# A minibinder for Porphyromonas phosphopantetheine adenylyltransferase

This site on phosphopantetheine adenylyltransferase from Porphyromonas mixes acidic and hydrophobic helical surfaces with loops that expose polar backbone groups. The problem for a 68-residue minibinder is to cover the nonpolar parts while compensating the polar groups for the water they lose.

Target sequence: MSKPLIGLFAGSFDPFTIGHDDLVRRALGVVDELHILVGVNVGKRYDTAPDVRVQQIAELYRDEPRITVASTEGLTAHYARRVGATILIRGIRSVRDMEAEREMAETNLSHFGLDTLFFFTRPELAAISSHLVRELAHFGEDVTPYLPKRDDH

Starting binder: SELEAAVVRLAREADDDPDNEYLKMAHELIKDAVPPGEERRRILAAGFEATPPSQREEFLRRFADLRQ

This is the structural model for those sequences.
Amino acid sequence: MSKPLIGLFAGSFDPFTIGHDDLVRRALGVVDELHILVGVNVGKRYDTAPDVRVQQIAELYRDEPRITVASTEGLTAHYARRVGATILIRGIRSVRDMEAEREMAETNLSHFGLDTLFFFTRPELAAISSHLVRELAHFGEDVTPYLPKRDDH
Amino acid sequence: SELEAAVVRLAREADDDPDNEYLKMAHELIKDAVPPGEERRRILAAGFEATPPSQREEFLRRFADLRQ
């Protein structure tokens, strides 16, 4: 009897973007279950409160029983152990991202035994980040095109 | 020294980590593997020096419990 493959997609998601949604949908083609984990740094200010971010993401996927959405103040790898997740899901947008992500992945593997699966971000989504969305919103631009919708598959 | 190198690499990338995951990992590595003493102080100093200026206050807060 094979065990389900449980993936973990972690980030601040402030906000959750169409780039993140693309990775979630692609990850569901590989894993049996996916946890979307909203990281919380107690000393950091966010545009949207962590519980609100969890709620917004969970509503987006309420009809997808393979997805669980949660938050943590602790280390991603410790959450992974608690829920039985064995694979981190990460997106790669650039060569610079790849170098940093490789170092993090190596540490997770060697210290926590947690492997990482990378997806290259689609070219048309590579410029979309939570930071860009927050900046555009700050200047009054309409950010709706960068935010996913529940019926958007 | 391998541990120190890992801490330095994680600290160097802290600006690109909105959840401070790299600093959380560095903290765990030191806490688990390096007892209080001269070696821990040296590794903490190296990590701080590698941390981008914008993240240095966060480094000091996060690693305060390890500076005994």

All structures and outcomes here come from structure prediction, with no measurement of binding. Each step changes the binder and is compared with the parent sequence, the best design up to that point.

## Helix 2 and the preceding loop

Step 1, Met25Gln in helix 2, is predicted to be neutral. A polar amide replaces a hydrophobic side chain, but neither version is placed reliably on the target, so there are no contacts to compare. Met25 stays.

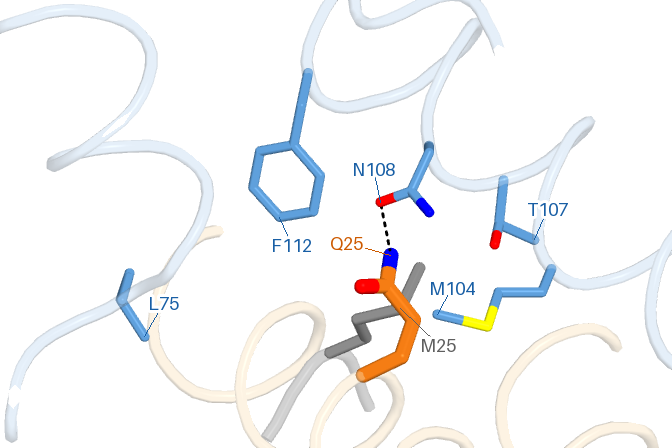
Met25Gln near target Leu75, Met104, Thr107 and Phe112, with the old side chain gray, the new one orange and target residues blue. Here and below, any dashes link polar atoms that lie close in one sampled model; the discussion ignores those that don't recur across predictions.

In step 2, the loop change Pro18Thr ranks about level with the parent sequence. Threonine should loosen the backbone, yet the binding mode remains uncertain, and Pro18 is retained.

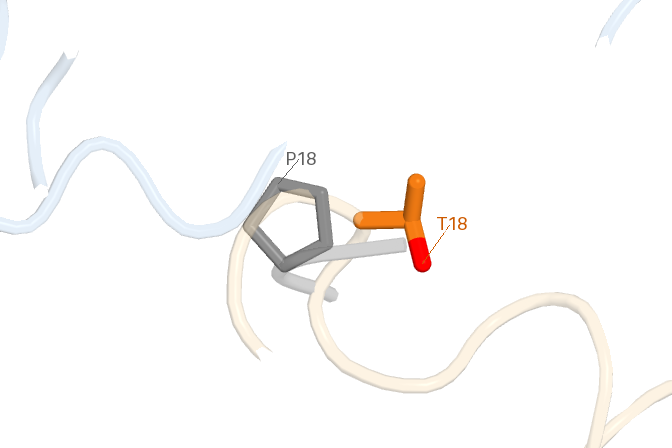
Pro18Thr, with the old binder laid onto the new pose and no target residue close enough to draw.

Step 3, Glu28Lys in helix 2, ranks lower and is dropped. Neither version has a dependable pose, so contacts cannot explain the cost of reversing this charge.

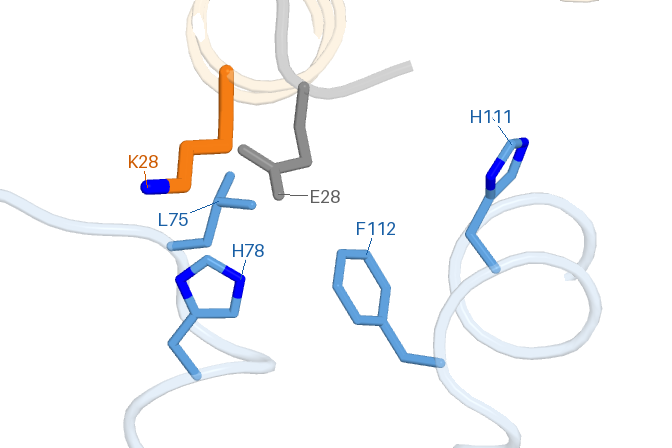
Glu28Lys beside target Leu75, His78, His111 and Phe112.

## Helix 1, the loop and the start of helix 2

Step 4, Ala6Arg/Asp19Ser, is predicted to bind far better, and a defined interface appears. From helix 1, Arg6 forms salt bridges with target Glu103 and Glu106 and hydrogen bonds to Thr107 and the Glu103 backbone. In the loop, Ser19 rests against target Gly39. Adding a positive charge and removing a negative one plausibly suits this acidic surface, though neither change can be credited alone. Both enter the parent sequence.

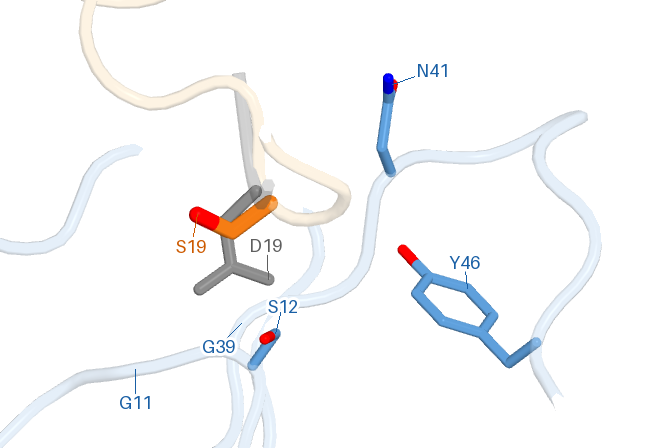
Asp19Ser among target Gly11, Ser12, Gly39, Asn41 and Tyr46.

Glu21Gly, in step 5, is predicted to be strongly deleterious. On helix 2, Glu21 hydrogen bonds to the backbone and side chain of target Thr76 and lies against Met104. Glycine only grazes Met104, and binder Arg6 loses its bridge to target Glu106. The missing hydrogen bonds and a more flexible helix probably both contribute.

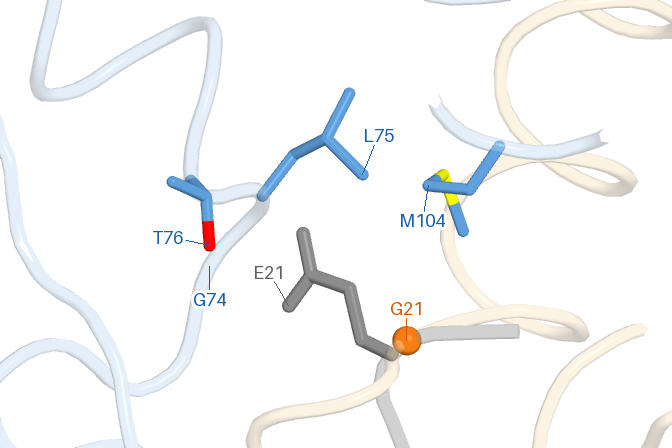
Glu21Gly facing target Gly74, Leu75, Thr76 and Met104.

Step 6 makes Lys24Arg in helix 2, which ranks far lower. Lysine hydrogen bonds to the backbone of target Val40 and Glu73, whereas arginine bonds to Asn41, and binder Glu21 loses contact with target Met104. Since the charge is unchanged, the compact ammonium group seems to fit these loops better than a broad guanidinium.

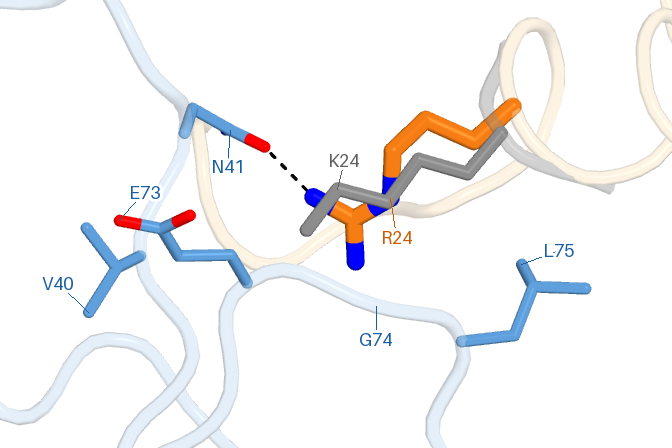
Lys24Arg beside target Val40, Asn41 and Glu73.

With Glu21Arg in step 7, the design is predicted to bind worse. Arginine still touches target Met104 and gains a salt bridge to Glu101, but it gives up the Thr76 bonds and approaches the positive Arg90. Binder Lys24 also loses its bonds to the target backbone. The new bridge apparently cannot repay these costs.

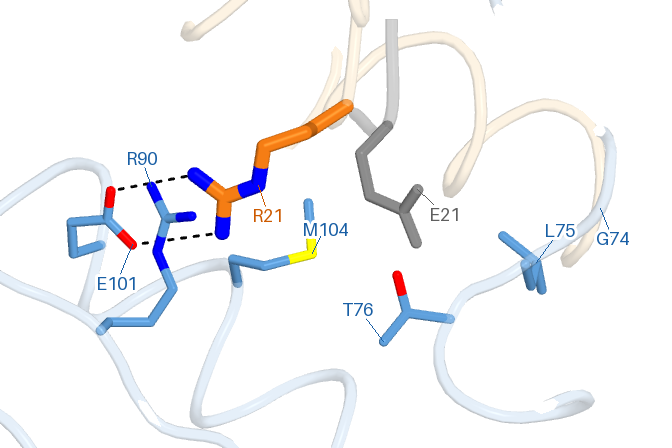
Glu21Arg among target Thr76, Arg90, Glu101 and Met104.

Step 8, Ser19Lys/Glu21Asp, ranks lower. Lys19 lies against target Ala10 and Gly11, and its backbone bonds to Arg90. Asp21 keeps the bonds to target Thr76 but touches Leu75 instead of Met104. Some contacts form elsewhere, while binder Lys24, Leu29 and Arg62 lose links to target Val40, Thr107 and Asn41, respectively. The shorter acid may pull the interface out of register, but the two changes cannot be separated. The parent sequence remains that of step 4.

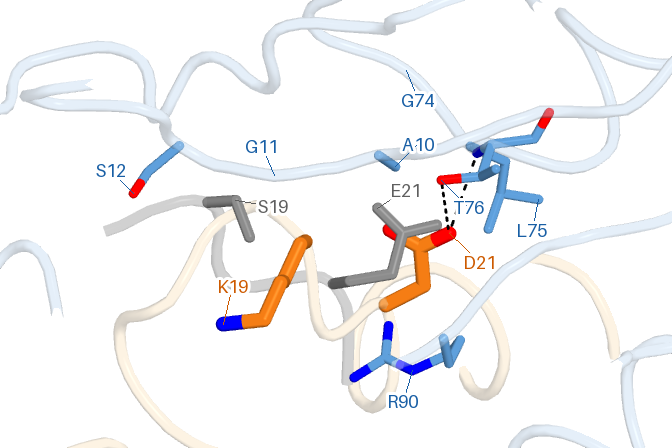
Ser19Lys/Glu21Asp near target Ala10, Gly11, Leu75, Thr76 and Arg90.

## Helix 4 and the far end of helix 2

In step 9, Gln55Tyr in helix 4 is predicted to bind far worse. Neither residue holds a persistent contact with the target, so the contacts leave this result unexplained.

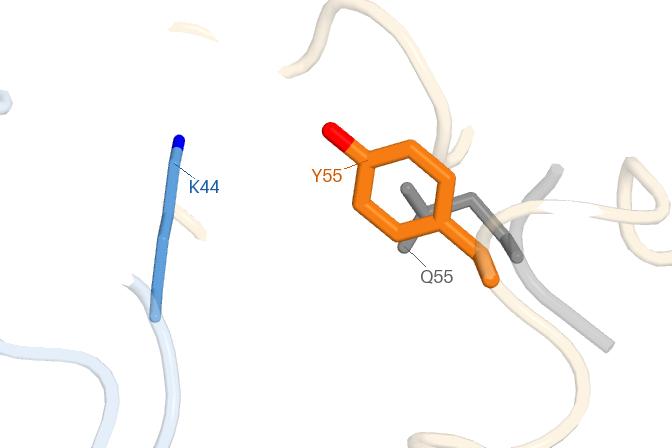
Gln55Tyr with target Lys44.

Leu29Arg, step 10, is predicted to be strongly deleterious. Leu29 in helix 2 sits against target Thr107 and His111, and with arginine the binder can no longer be placed reliably. A long, charged side chain probably fits poorly where leucine packs.

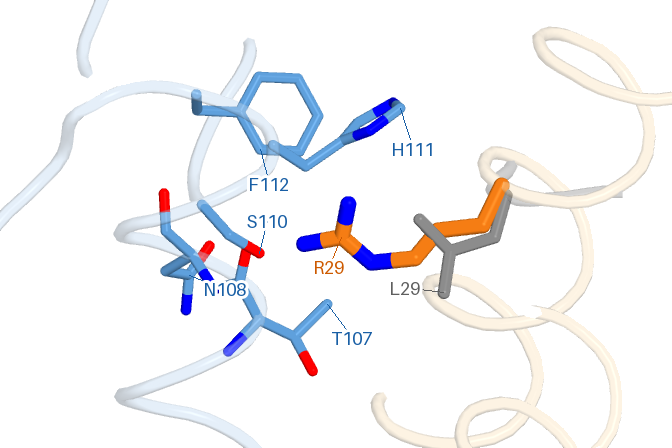
Leu29Arg laid onto the earlier design's pose, near target Thr107, His111 and Phe112.

## Along helices 1 and 2 and their connecting loop

Step 11, Glu13His in helix 1, is predicted to be beneficial and is carried forward. Both side chains touch target Ala100. Binder Pro18 gains contact with target Lys44, while binder Arg6 and Ser19 lose their packing against Glu103 and Gly39. These exchanges offer no clear explanation, although removing a negative charge near the target's acidic helix may help.

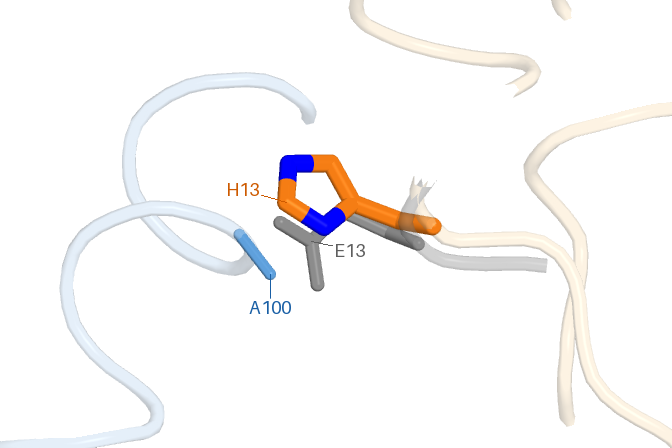
Glu13His beside target Ala100.

Glu28Asp ranks far lower in step 12. Glu28 lies against target Leu75 and hydrogen bonds to His78, while aspartate keeps only the Leu75 contact. The pose shifts, and the losses include bonds from binder Lys24 to target Val40 and from binder Asp32 to target His111. Aspartate appears too short to reach His78.

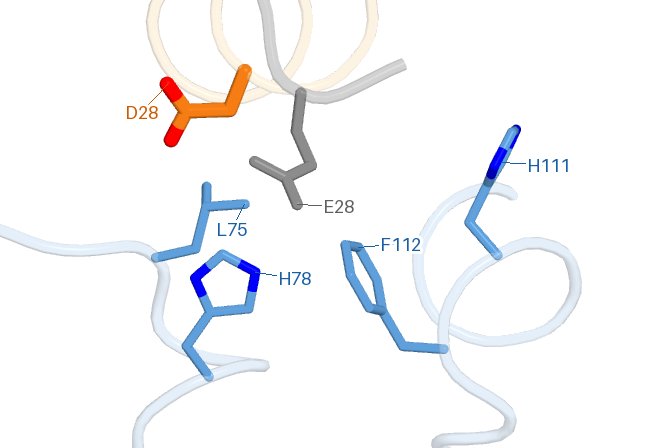
Glu28Asp facing target Leu75, His78, His111 and Phe112.

In step 13, the loop change Asn20Gly ranks higher and joins the parent sequence. Asparagine has no lasting target contact, and glycine only brushes target Asn41. However, binder Ser19 regains target Gly39, and binder Lys24 adds packing and a backbone hydrogen bond at target Gly74, while binder Pro18 leaves Lys44. Glycine may allow a turn that seats its neighbors better.

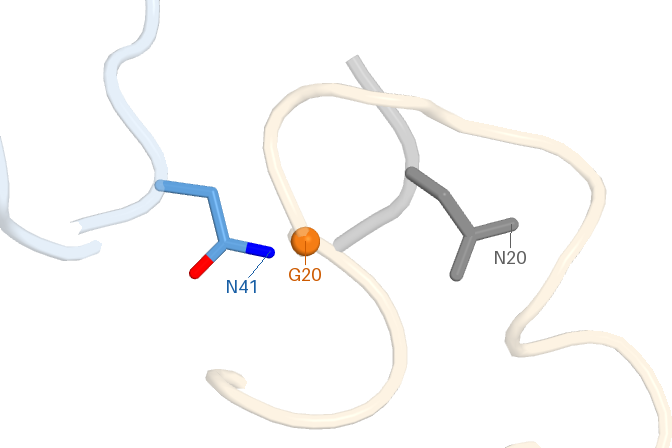
Asn20Gly beside target Asn41.

Step 14, Leu29Phe, is predicted to bind far worse. The ring keeps contact with target His111 but loses Thr107, and binder Asp32 no longer rests against His111. Taken with the arginine variant, this suggests that leucine's size and shape matter as well as its hydrophobicity.

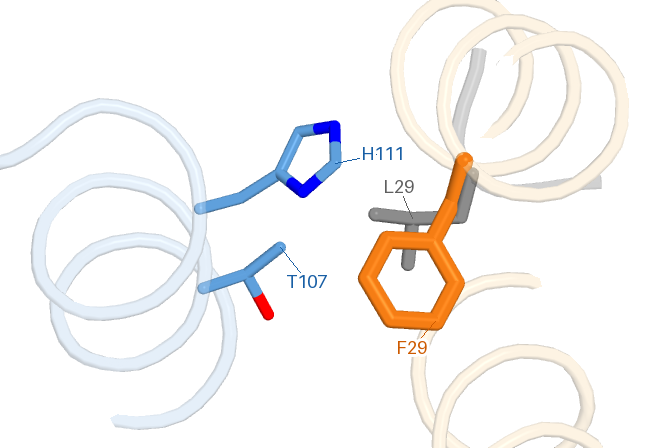
Leu29Phe with target Thr107 and His111.

Met25Leu is predicted to be neutral in step 15. Leucine retains methionine's contacts with target Leu75, Met104 and Thr107 but misses Phe112, while binder Leu10 gains contact with target Thr107. Either side chain seems to cover this hydrophobic patch adequately, and Met25 stays.

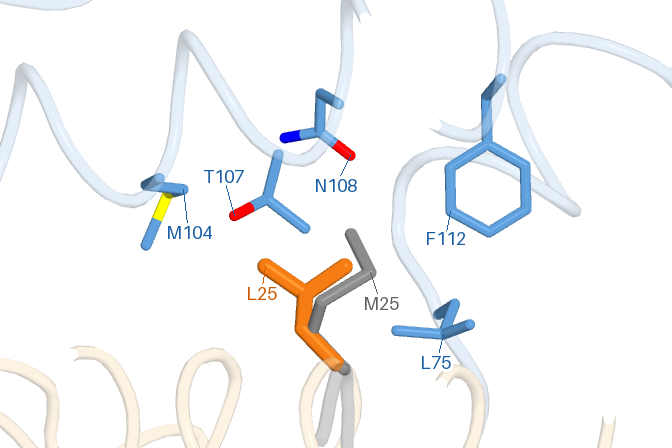
Met25Leu among target Leu75, Met104, Thr107 and Phe112.

Step 16 combines Glu21Arg/Leu29Ser and ranks far lower, with no dependable pose. It removes both the carboxylate that bonds to target Thr76 and the leucine that meets target Thr107 and His111. Glu21Arg already ranks lower alone in an earlier parent sequence, but serine's share is unknown.

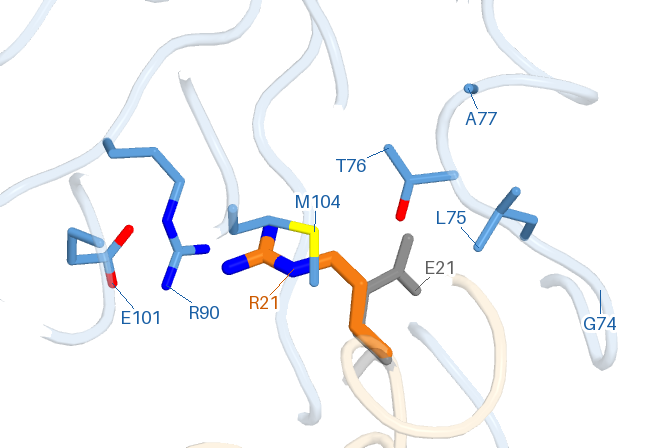
Glu21Arg, with the variant laid onto the earlier design's pose, near target Thr76, Arg90, Glu101 and Met104.

In step 17, Asp16Pro at the end of helix 1 ranks about the same and is not kept. Aspartate touches target Ala100, whereas proline makes no consistent target contact, which suggests that this interaction contributes little.

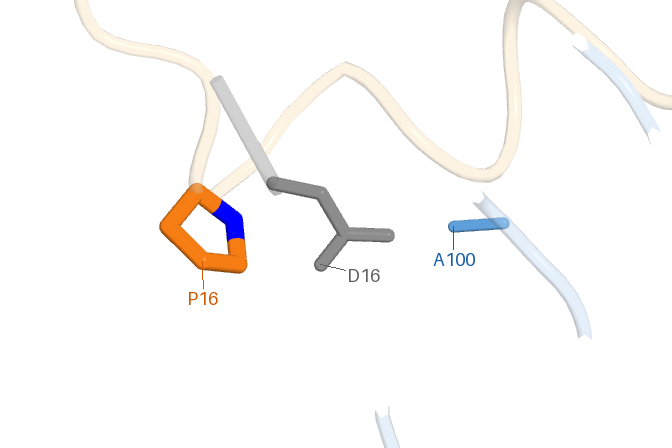
Asp16Pro with target Ala100.

Step 18, Tyr22Asn in helix 2, is predicted to be deleterious. Tyrosine lies against target Ala100 and Met104 and hydrogen bonds to the Ala100 backbone. Asparagine retains only the Met104 contact, probably because it lacks the ring's reach and surface.

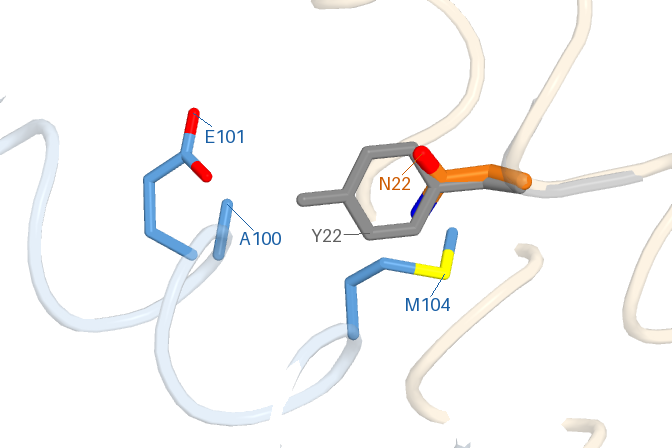
Tyr22Asn facing target Ala100, Glu101 and Met104.

## The whole interface

The best design overall comes from step 13 and carries Ala6Arg/Glu13His/Asp19Ser/Asn20Gly. It ranks far higher than the start and has a confidently predicted interface.

Final binder: SELEARVVRLARHADDDPSGEYLKMAHELIKDAVPPGEERRRILAAGFEATPPSQREEFLRRFADLRQ

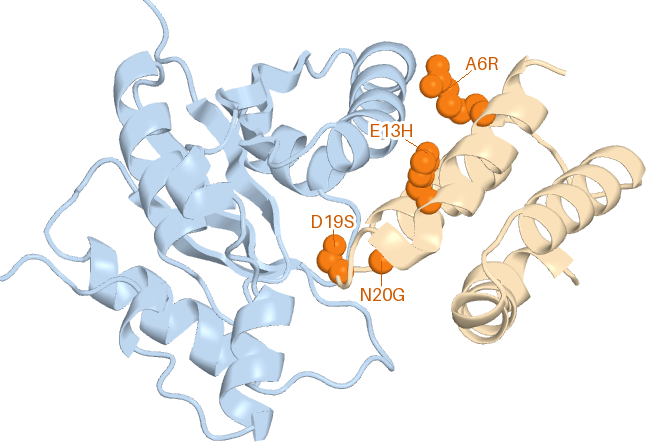
The final complex, with the target pale blue, the binder pale orange and side chains that differ from the start as orange spheres.

The predictions favor a binder whose helix 2 matches the target closely in side-chain length and chemistry. Glutamate at position 21 bonds to target Thr76, tyrosine at 22 spans target Ala100 and Met104, lysine at 24 meets the target's loop backbones, and glutamate at 28 reaches target His78. Methionine or leucine at 25 covers the hydrophobic patch, and leucine at 29 fits against target Thr107 and His111.

Around that core, the predictions favor arginine at 6 facing the target's acidic helix together with serine at 19, plus histidine at 13 and glycine at 20. They disfavor glycine or arginine at 21, shorter side chains at 22 or 28, arginine at 29 and, for unclear reasons, tyrosine at 55. Keeping the chemical class is no safeguard, since Lys24Arg, Glu28Asp and Leu29Phe are each predicted to bind far worse.